# Nanobody swaps against a bacterial nucleotidyl transferase domain

The target is a bacterial protein containing a polymerase nucleotidyl transferase domain, and the sequence shown may be only one domain of it.

Target sequence: MNDNIINQEKITEVINRIVLGFNPDKIILFGSYATGKPTENSDLDFLIIKNSELTRPERAKELRKLLYGMKVPMDLLVYTPSEIEESINTKYSFVNEVFKTGKTVYERN

Starting nanobody: QLQLVESGGGLVQAGGSMRLSCAASRNIFFNEMGWHRQAPGKQRELVAKILFVQIKYADSVKGRFTISRDNTKNTVYLQMNSLKVEDTAVYYCAALDDDDGRTYWGQGTQVTVSS

The two are predicted to dock like this:
């Protein structure tokens, strides 16, 4: 049953690979893994903040290539700082919920 | 409420080594953890901090001190090598709680380096 739950060691490995290979400004883990209630069907949900000239789907595709072979179900969302600022100024936005309920697992100083 | 208890301090000769431990009262997997120190008459200063792969050291301790953590024991360590008299201080464990923005502190452990 719980053997499909992604353990802390694997979560750490994913975070480290994103930091070292993608060089983001910030990573927030959200969803059930951040709230401590994952199920066997839960994905790791990451919001990654990095400036980019690519479209949002293209940013995610680039990041998925970096993480290829890890065999970890993940939802990866890559926002630019300006997209974050726009979304935070919108009441009841998805980004506001992620910042409220998520865990900051990396932030460039 | 997160409680932190430091241990492992004491008297050591210059050039020696010492390992400090900080036991947390609950899971610290998501917390940025750190060590600070305060010498008599001085301001408290950052020594080292760790959040996943992100590790930062004060310039004065780089290459001599190593911060690490064991999440299965909810414990953070500071390995101090090549100790100098200038490292004499009370060492404090700190945890940043991202949810409330507060820093939680231990009571401190004395490290005394004799020449």
């Amino acid at each position: 049953m719980n053997d499909n739950i992604i353990n802390q060691e694997k979560i750490t490995e994913v975070i480290n690979r994103i930091v070292l290979g993608f060089n983001p400004d910030k990573i927030i883990l959200f969803g059930s893994y951040a709230t401590g209630k994952p199920t066997e069907n839960s994905d790791l949900d990451f919001l990654i903040i990095k400036n980019s000239e690519l479209t949002r789907p293209e940013r995610a595709k680039e990041l998925r290539k970096l993480l290829y072979g890890m065999k970890v179900p993940m939802d990866l969302l890559v926002y630019t700082p300006s997209e974050i600022e726009e979304s935070i100024n919108t009441k009841y936005s998805f980004v506001n919920e992620v910042f409220k309920t998520g865990k900051t697992v990396y932030e460039r100083n | 409420q997160l409680q932190l208890v430091e241990s492992g301090g004491g008297l050591v000769q210059a050039g020696g080594s010492m390992r400090l431990s900080c036991a947390a009262s609950r899971n610290i997997f998501f917390n940025e953890m750190g060590w600070h120190r305060q010498a008599p008459g001085k301001q408290r200063e950052l020594v080292a901090k760790i959040l996943f792969v992100q590790i930062k050291y004060a310039d004065s301790v780089k290459g001599r001190f190593t911060i690490s953590r064991d999440n299965t024991k909810n414990t953070v360590y500071l390995q101090m090598n090549s100790l100098k008299v200038e490292d004499t201080a009370v060492y404090y464990c700190a945890a940043l709680d991202d949810d409330d923005g507060r820093t939680y502190w231990g009571q401190g452990t004395q490290v005394t380096v004799s020449s």

The site on the target spans helix residues Q8, I11, T12, I15, N16, V19, Y33 and A34, strand residues L29 and K103 through E107, and loop residue N109.

Every structure and binding outcome here comes from prediction, and nothing has been measured. Each round makes swaps in the running best, beginning with the starting nanobody. Numbering is sequential along each chain and follows no antibody scheme. CDR1, CDR2 and CDR3 are the nanobody's binding loops.

## Round 1

What does F52I do in CDR2?

The calculation strongly favors it, and it becomes the running best. The starting nanobody cannot be placed reliably on the target, whereas I52 settles against target T12, I15 and V105. A compact, branched hydrophobic side chain probably fits this meeting of helix and strand better than an aromatic ring.

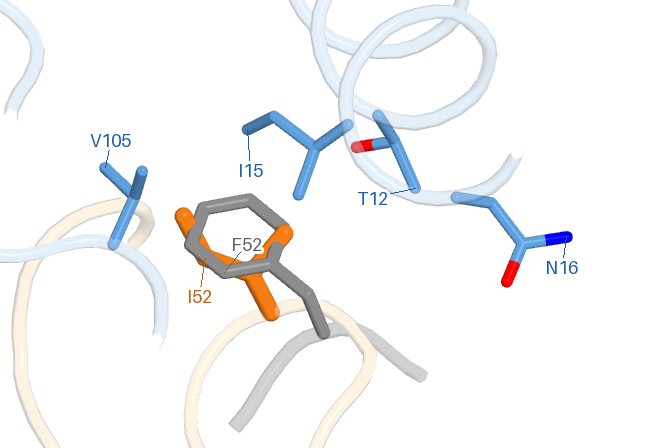
F52I, with the old side chain in gray, the new one in orange, and target T12, I15, N16 and V105 in blue. Only one of the repeated predictions is pictured each time, with dashes for its possible hydrogen bonds; the description keeps to bonds found in a majority of the models.

## Round 2

How does N27E+F29H+V53L+Q54W fare across CDR1 and CDR2?

This variant is expected to be a much weaker binder. In the running best, N27 grazes target Q8, F29 rests on target Q8 and I11, and V53 meets target N16. Binder Q54 lies against target Y106 and hydrogen-bonds to the E107 backbone. The swaps leave no dependable binding position, and the blame cannot be divided among them.

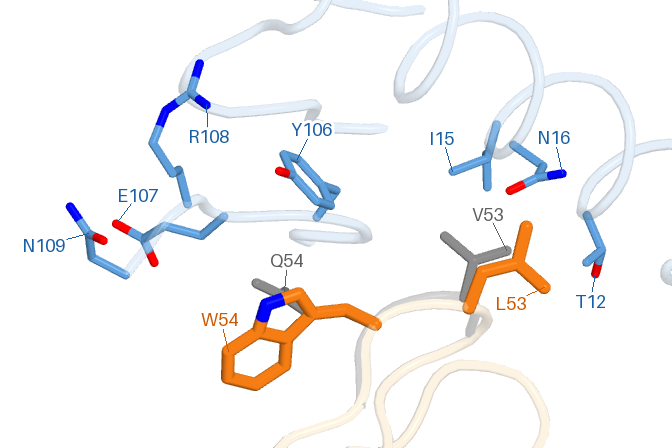
Q54W+V53L laid onto the earlier pose, near target N16, Y106 and E107.

## Round 3

What follows from F29L+I52L+D98K, one swap in each loop?

It is heavily disfavored by the calculation. The swaps remove the ring beside target I11, reshape the side chain against target I15, and reverse the charge that forms a salt bridge with target K103. Repulsion between lysines may help explain why no convincing complex forms, but no swap is isolated here.

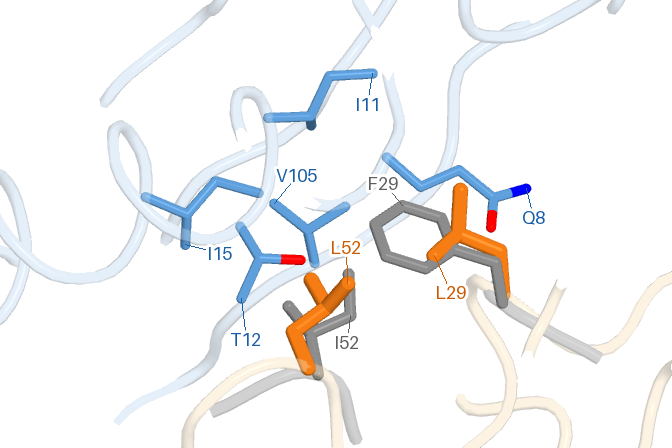
I52L+F29L beside target Q8, I11, T12, I15 and V105.

## Round 4

How does L51S alone affect CDR2?

Much weaker binding is expected. Binder L51 leans on target V105, and with serine the nanobody's placement becomes uncertain. A small polar side chain presumably cannot cover this hydrophobic part of the strand.

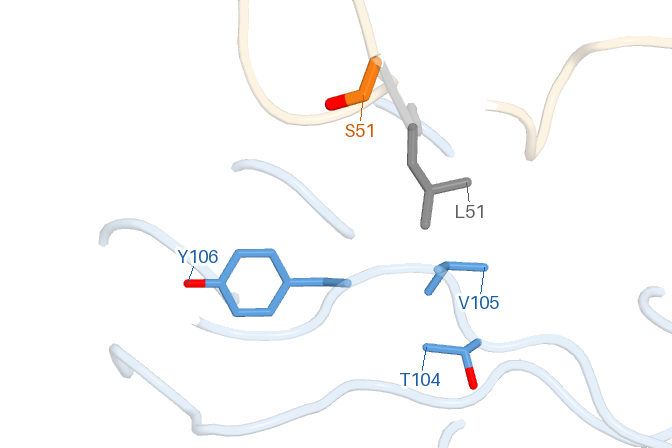
L51S next to target T104, V105 and Y106.

## Round 5

Where does F29N+I52T+D98Y rank?

It falls far below the running best in the calculation. Polar side chains replace hydrophobic ones facing target I11, I15 and V105, while tyrosine cannot keep the salt bridge to target K103. Any of these changes could account for the lack of a credible complex.

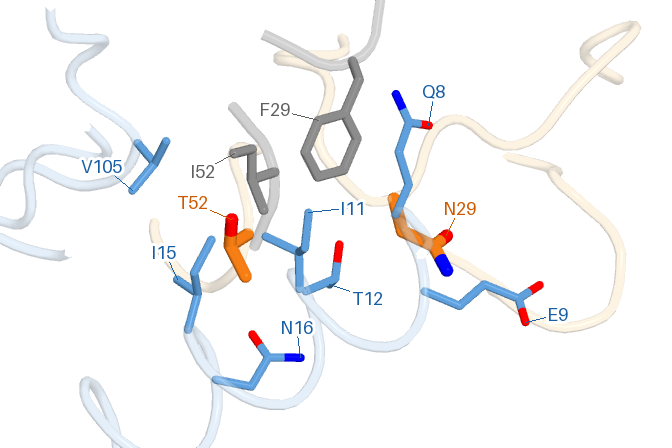
I52T+F29N with target Q8, I11, I15 and V105.

## Round 6

What happens when CDR1 takes F30K?

The calculation strongly disfavors the swap. Binder F30 nestles against target L29, K103 and V105, but the lysine variant has no reliable placement. A positive charge likely suits neither the hydrophobic surface nor the target's own lysine.

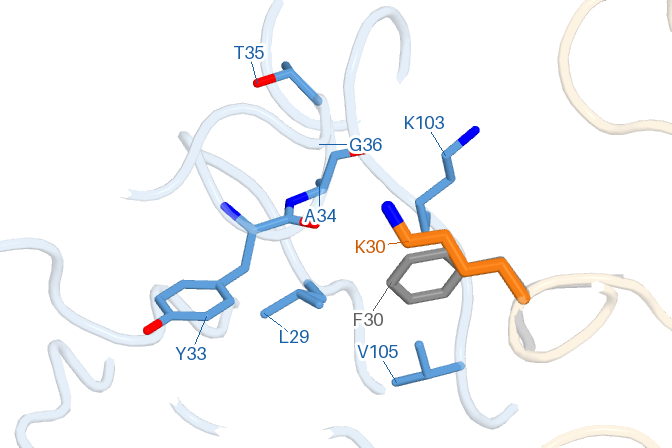
F30K laid onto the earlier pose, near target L29, Y33, K103 and V105.

## Round 7

What about N27T+F30W+L51S?

A far weaker binder is expected. The swaps alter a light touch on target Q8, enlarge the ring facing target L29, and remove the leucine on target V105. The resulting complex is uncertain. Since L51S is damaging by itself, this says little about the other two swaps.

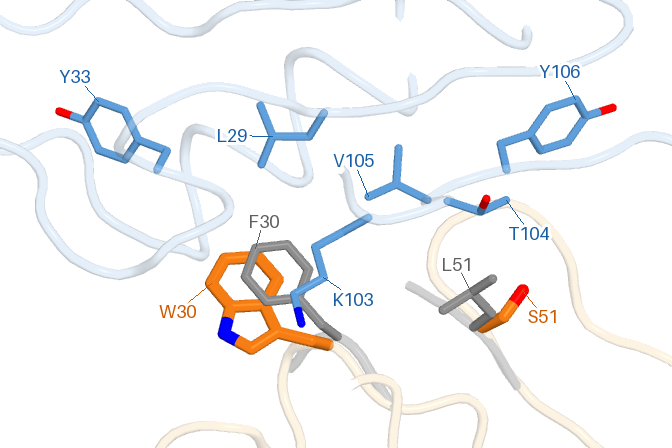
F30W+L51S laid onto the earlier pose, near target L29, K103 and V105.

## Round 8

How does V53H compare with the running best?

It is sharply disfavored by the calculation. V53 in CDR2 sits against target N16, and histidine leaves the nanobody without a clear position. The larger, more polar ring may be hard to accommodate so close to the helix.

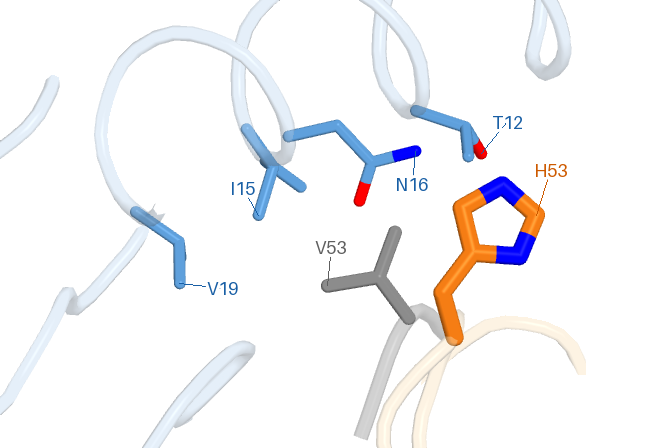
V53H beside target T12, I15, N16 and V19.

## Round 9

What does F29L+F30D+V53I+Q54N bring?

Binding is expected to be much weaker. CDR1 loses the rings that cover target I11, L29 and V105, while CDR2 changes beside target N16 and Y106. No trustworthy pose remains. Burying aspartate on a hydrophobic patch is a plausible cost, though the swaps cannot be judged separately.

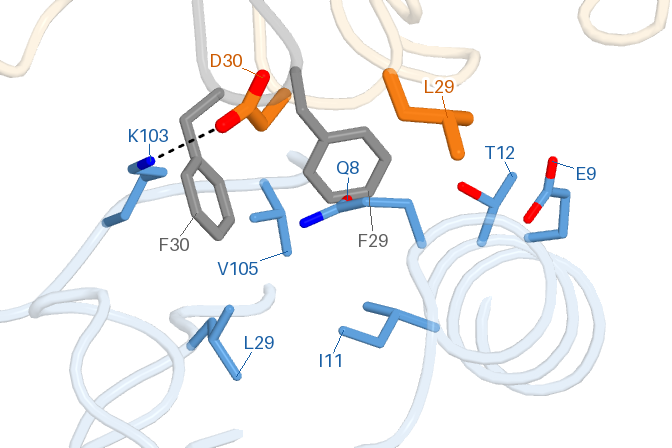
F30D+F29L with target Q8, I11, L29, K103 and V105.

## Round 10

How does the calculation treat F29W+F30M+L51I+V53Y?

It disfavors the set by a wide margin. The original side chains touch target Q8, I11, N16, L29, K103 and V105, while their replacements yield no well-defined interface. They remain largely hydrophobic, which suggests that size and shape matter too.

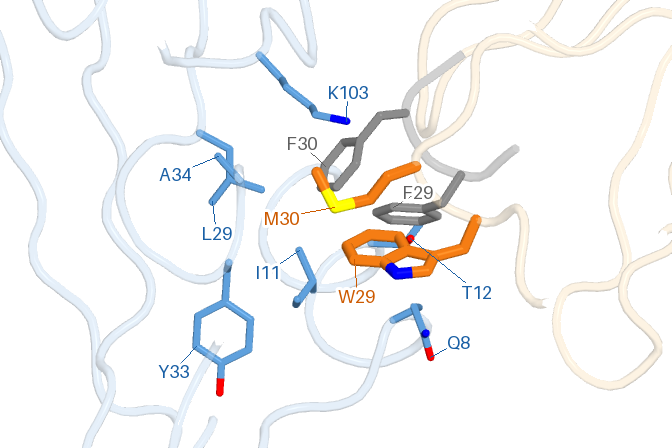
F30M+F29W among target Q8, I11, L29, Y33 and K103.

## Round 11

What is the effect of F29T in CDR1?

The variant is expected to be a far weaker binder. Without the ring against target Q8 and I11, the model cannot position the nanobody with confidence. Threonine is probably too short to cover that face of the helix.

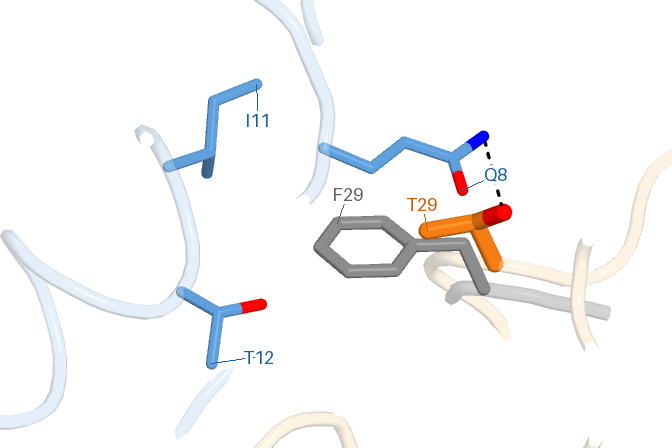
F29T beside target Q8, I11 and T12.

## Round 12

What does Q54N do on its own in CDR2?

It is favored by the calculation and joins F52I in the running best. Like glutamine, N54 lies against target Y106 and hydrogen-bonds to the E107 backbone. It also gains a hydrogen bond to target N109, so the shorter amide may be better placed at the end of this strand.

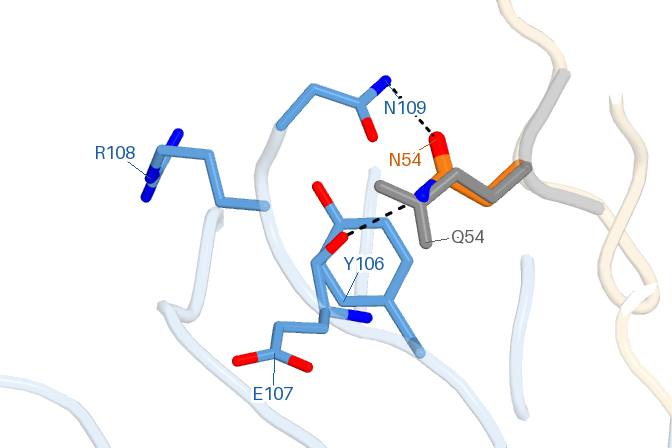
Q54N with target Y106, E107, R108 and N109.

## Round 13

How does I52F+N54Q+L96A turn out?

The calculation strongly disfavors it. F52 touches target T12, I15 and V105 just as isoleucine does, while Q54 gives up the hydrogen bond to target N109. Position 96 in CDR3 makes no lasting contact with either side chain. Elsewhere, binder V53 gains contact with target V19, and binder D98 loses its packing against target K103. Undoing two favored swaps probably explains the drop, and touching the same residues need not mean fitting them equally well.

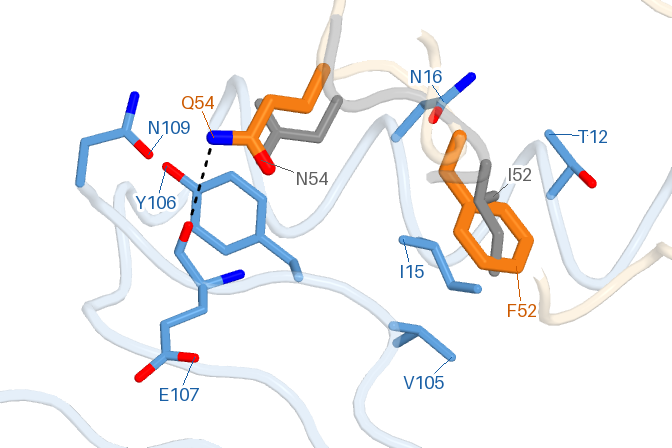
I52F+N54Q near target T12, I15, V105, Y106, E107 and N109.

## Round 14

What comes of L51I+I52F+D98L?

This is expected to be a much weaker binder. Both CDR2 side chains on target V105 change shape, and CDR3 loses the acid beside target K103. The predicted complex is no longer reliable. Round 1 makes F52 a suspect, but the other swaps may contribute.

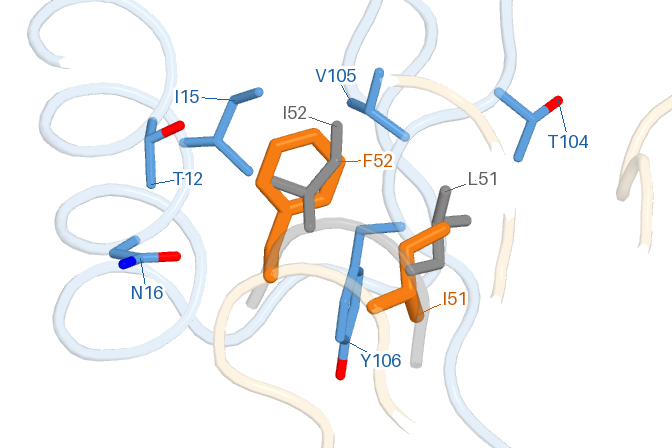
I52F+L51I beside target T12, I15, T104 and V105.

## Round 15

How does F29L fare by itself?

It is heavily disfavored by the calculation. Replacing the CDR1 ring on target Q8 and I11 again leaves no secure placement. Leucine is hydrophobic too, so the broad, flat surface of phenylalanine seems to be what matters.

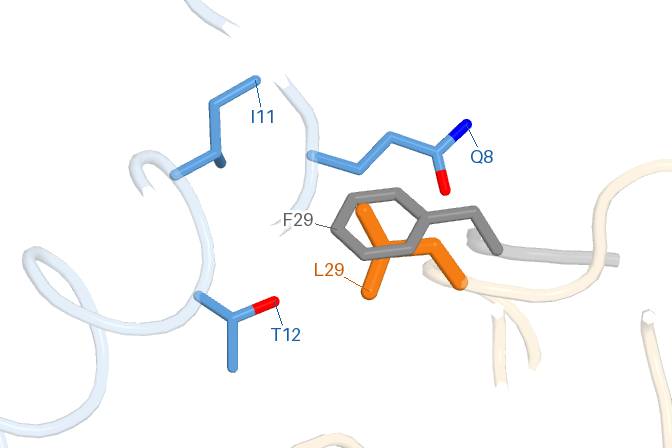
F29L next to target Q8, I11 and T12.

## Round 16

What does N54Q+L96Y+D98Q+T103Y do across CDR2 and CDR3?

A stronger binder is expected, and all four swaps enter the running best. Where D98 rests only on target K103, Q98 also reaches target T104 and hydrogen-bonds to its backbone. Q54 keeps its contacts with target Y106 and E107 but loses the bond to N109. Binder positions 96 and 103 have no consistent target contact before or after. The longer, neutral Q98 may suit the strand, although its share of the gain is not isolated.

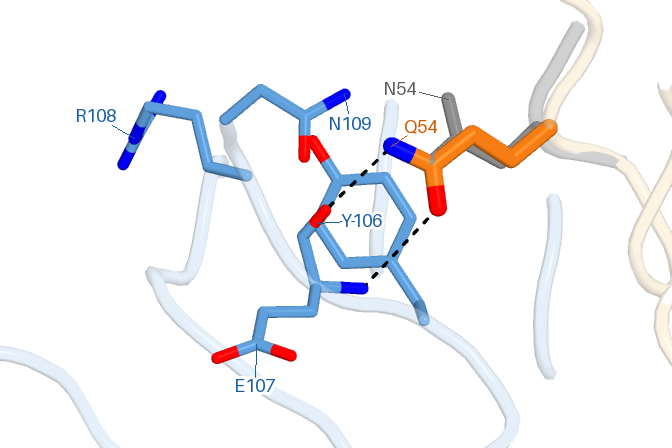
N54Q with target Y106, E107, R108 and N109.

## Round 17

Where does N31D+Q54N+K56T leave the design?

The calculation favors it, making it the running best. In CDR2, T56 forms a hydrogen bond to target N109, whereas K56 has no persistent contact. N54 keeps the contacts with target Y106 and the E107 backbone, this time without bonding to N109, and binder L51 now also touches target T104. Position 31 in CDR1 holds no steady contact either way. The short hydroxyl side chain at 56 may help, but the credit belongs to the set.

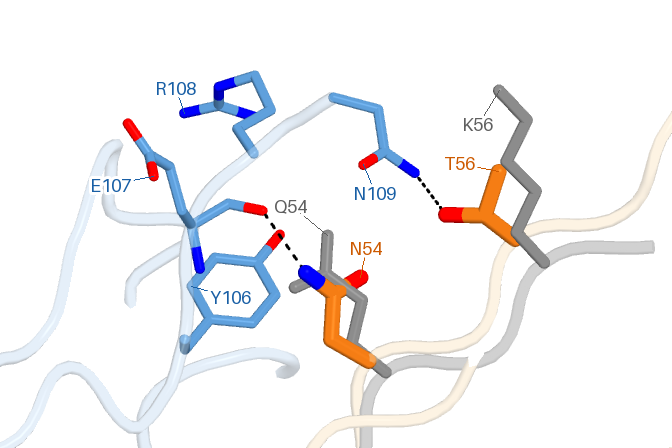
Q54N+K56T beside target Y106, E107, R108 and N109.

## The overall best

The design from round 17 ranks highest and is expected to be a far stronger binder than the start. It carries N31D+F52I+Q54N+K56T+L96Y+D98Q+T103Y, and its interface is predicted with confidence.

Final nanobody: QLQLVESGGGLVQAGGSMRLSCAASRNIFFDEMGWHRQAPGKQRELVAKILIVNITYADSVKGRFTISRDNTKNTVYLQMNSLKVEDTAVYYCAAYDQDDGRYYWGQGTQVTVSS

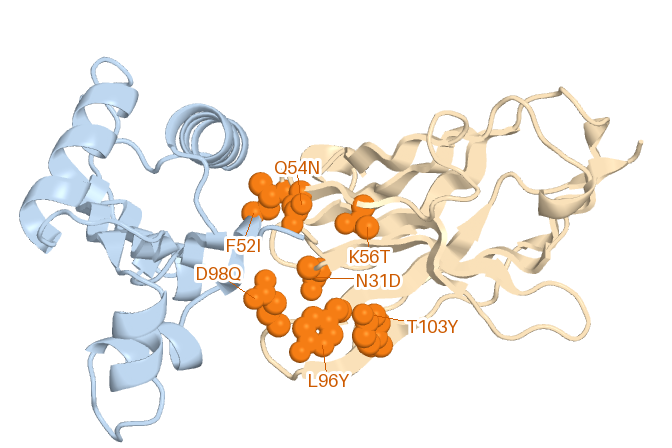
The whole final complex, with the target in pale blue, the binder in pale orange, and side chains that differ from the start as orange spheres.

## What this target wants from a binder

The predictions favor a closely fitted hydrophobic center. In CDR1, that means F29 against target Q8 and I11, and F30 against target L29, K103 and V105. In CDR2, it means aliphatic side chains: L51 on target T104 and V105, I52 between target T12, I15 and V105, and a small V53 at target N16. Single swaps support each of these choices.

Around that center, the predictions favor polar partners. Binder N54 and Q98 offer amides to the backbone of target E107 and T104, respectively. Binder T56 hydrogen-bonds to target N109, binder N27 does so to target Q8, and binder D99 forms a salt bridge with target K103. Of these, only N54 is supported by a swap made alone.

The predictions argue against trading the binder's ring at 29 for leucine or threonine, and against lysine at 30, serine at 51, phenylalanine at 52 or histidine at 53. They favor keeping the shape of the hydrophobic center and making further changes at its polar edge.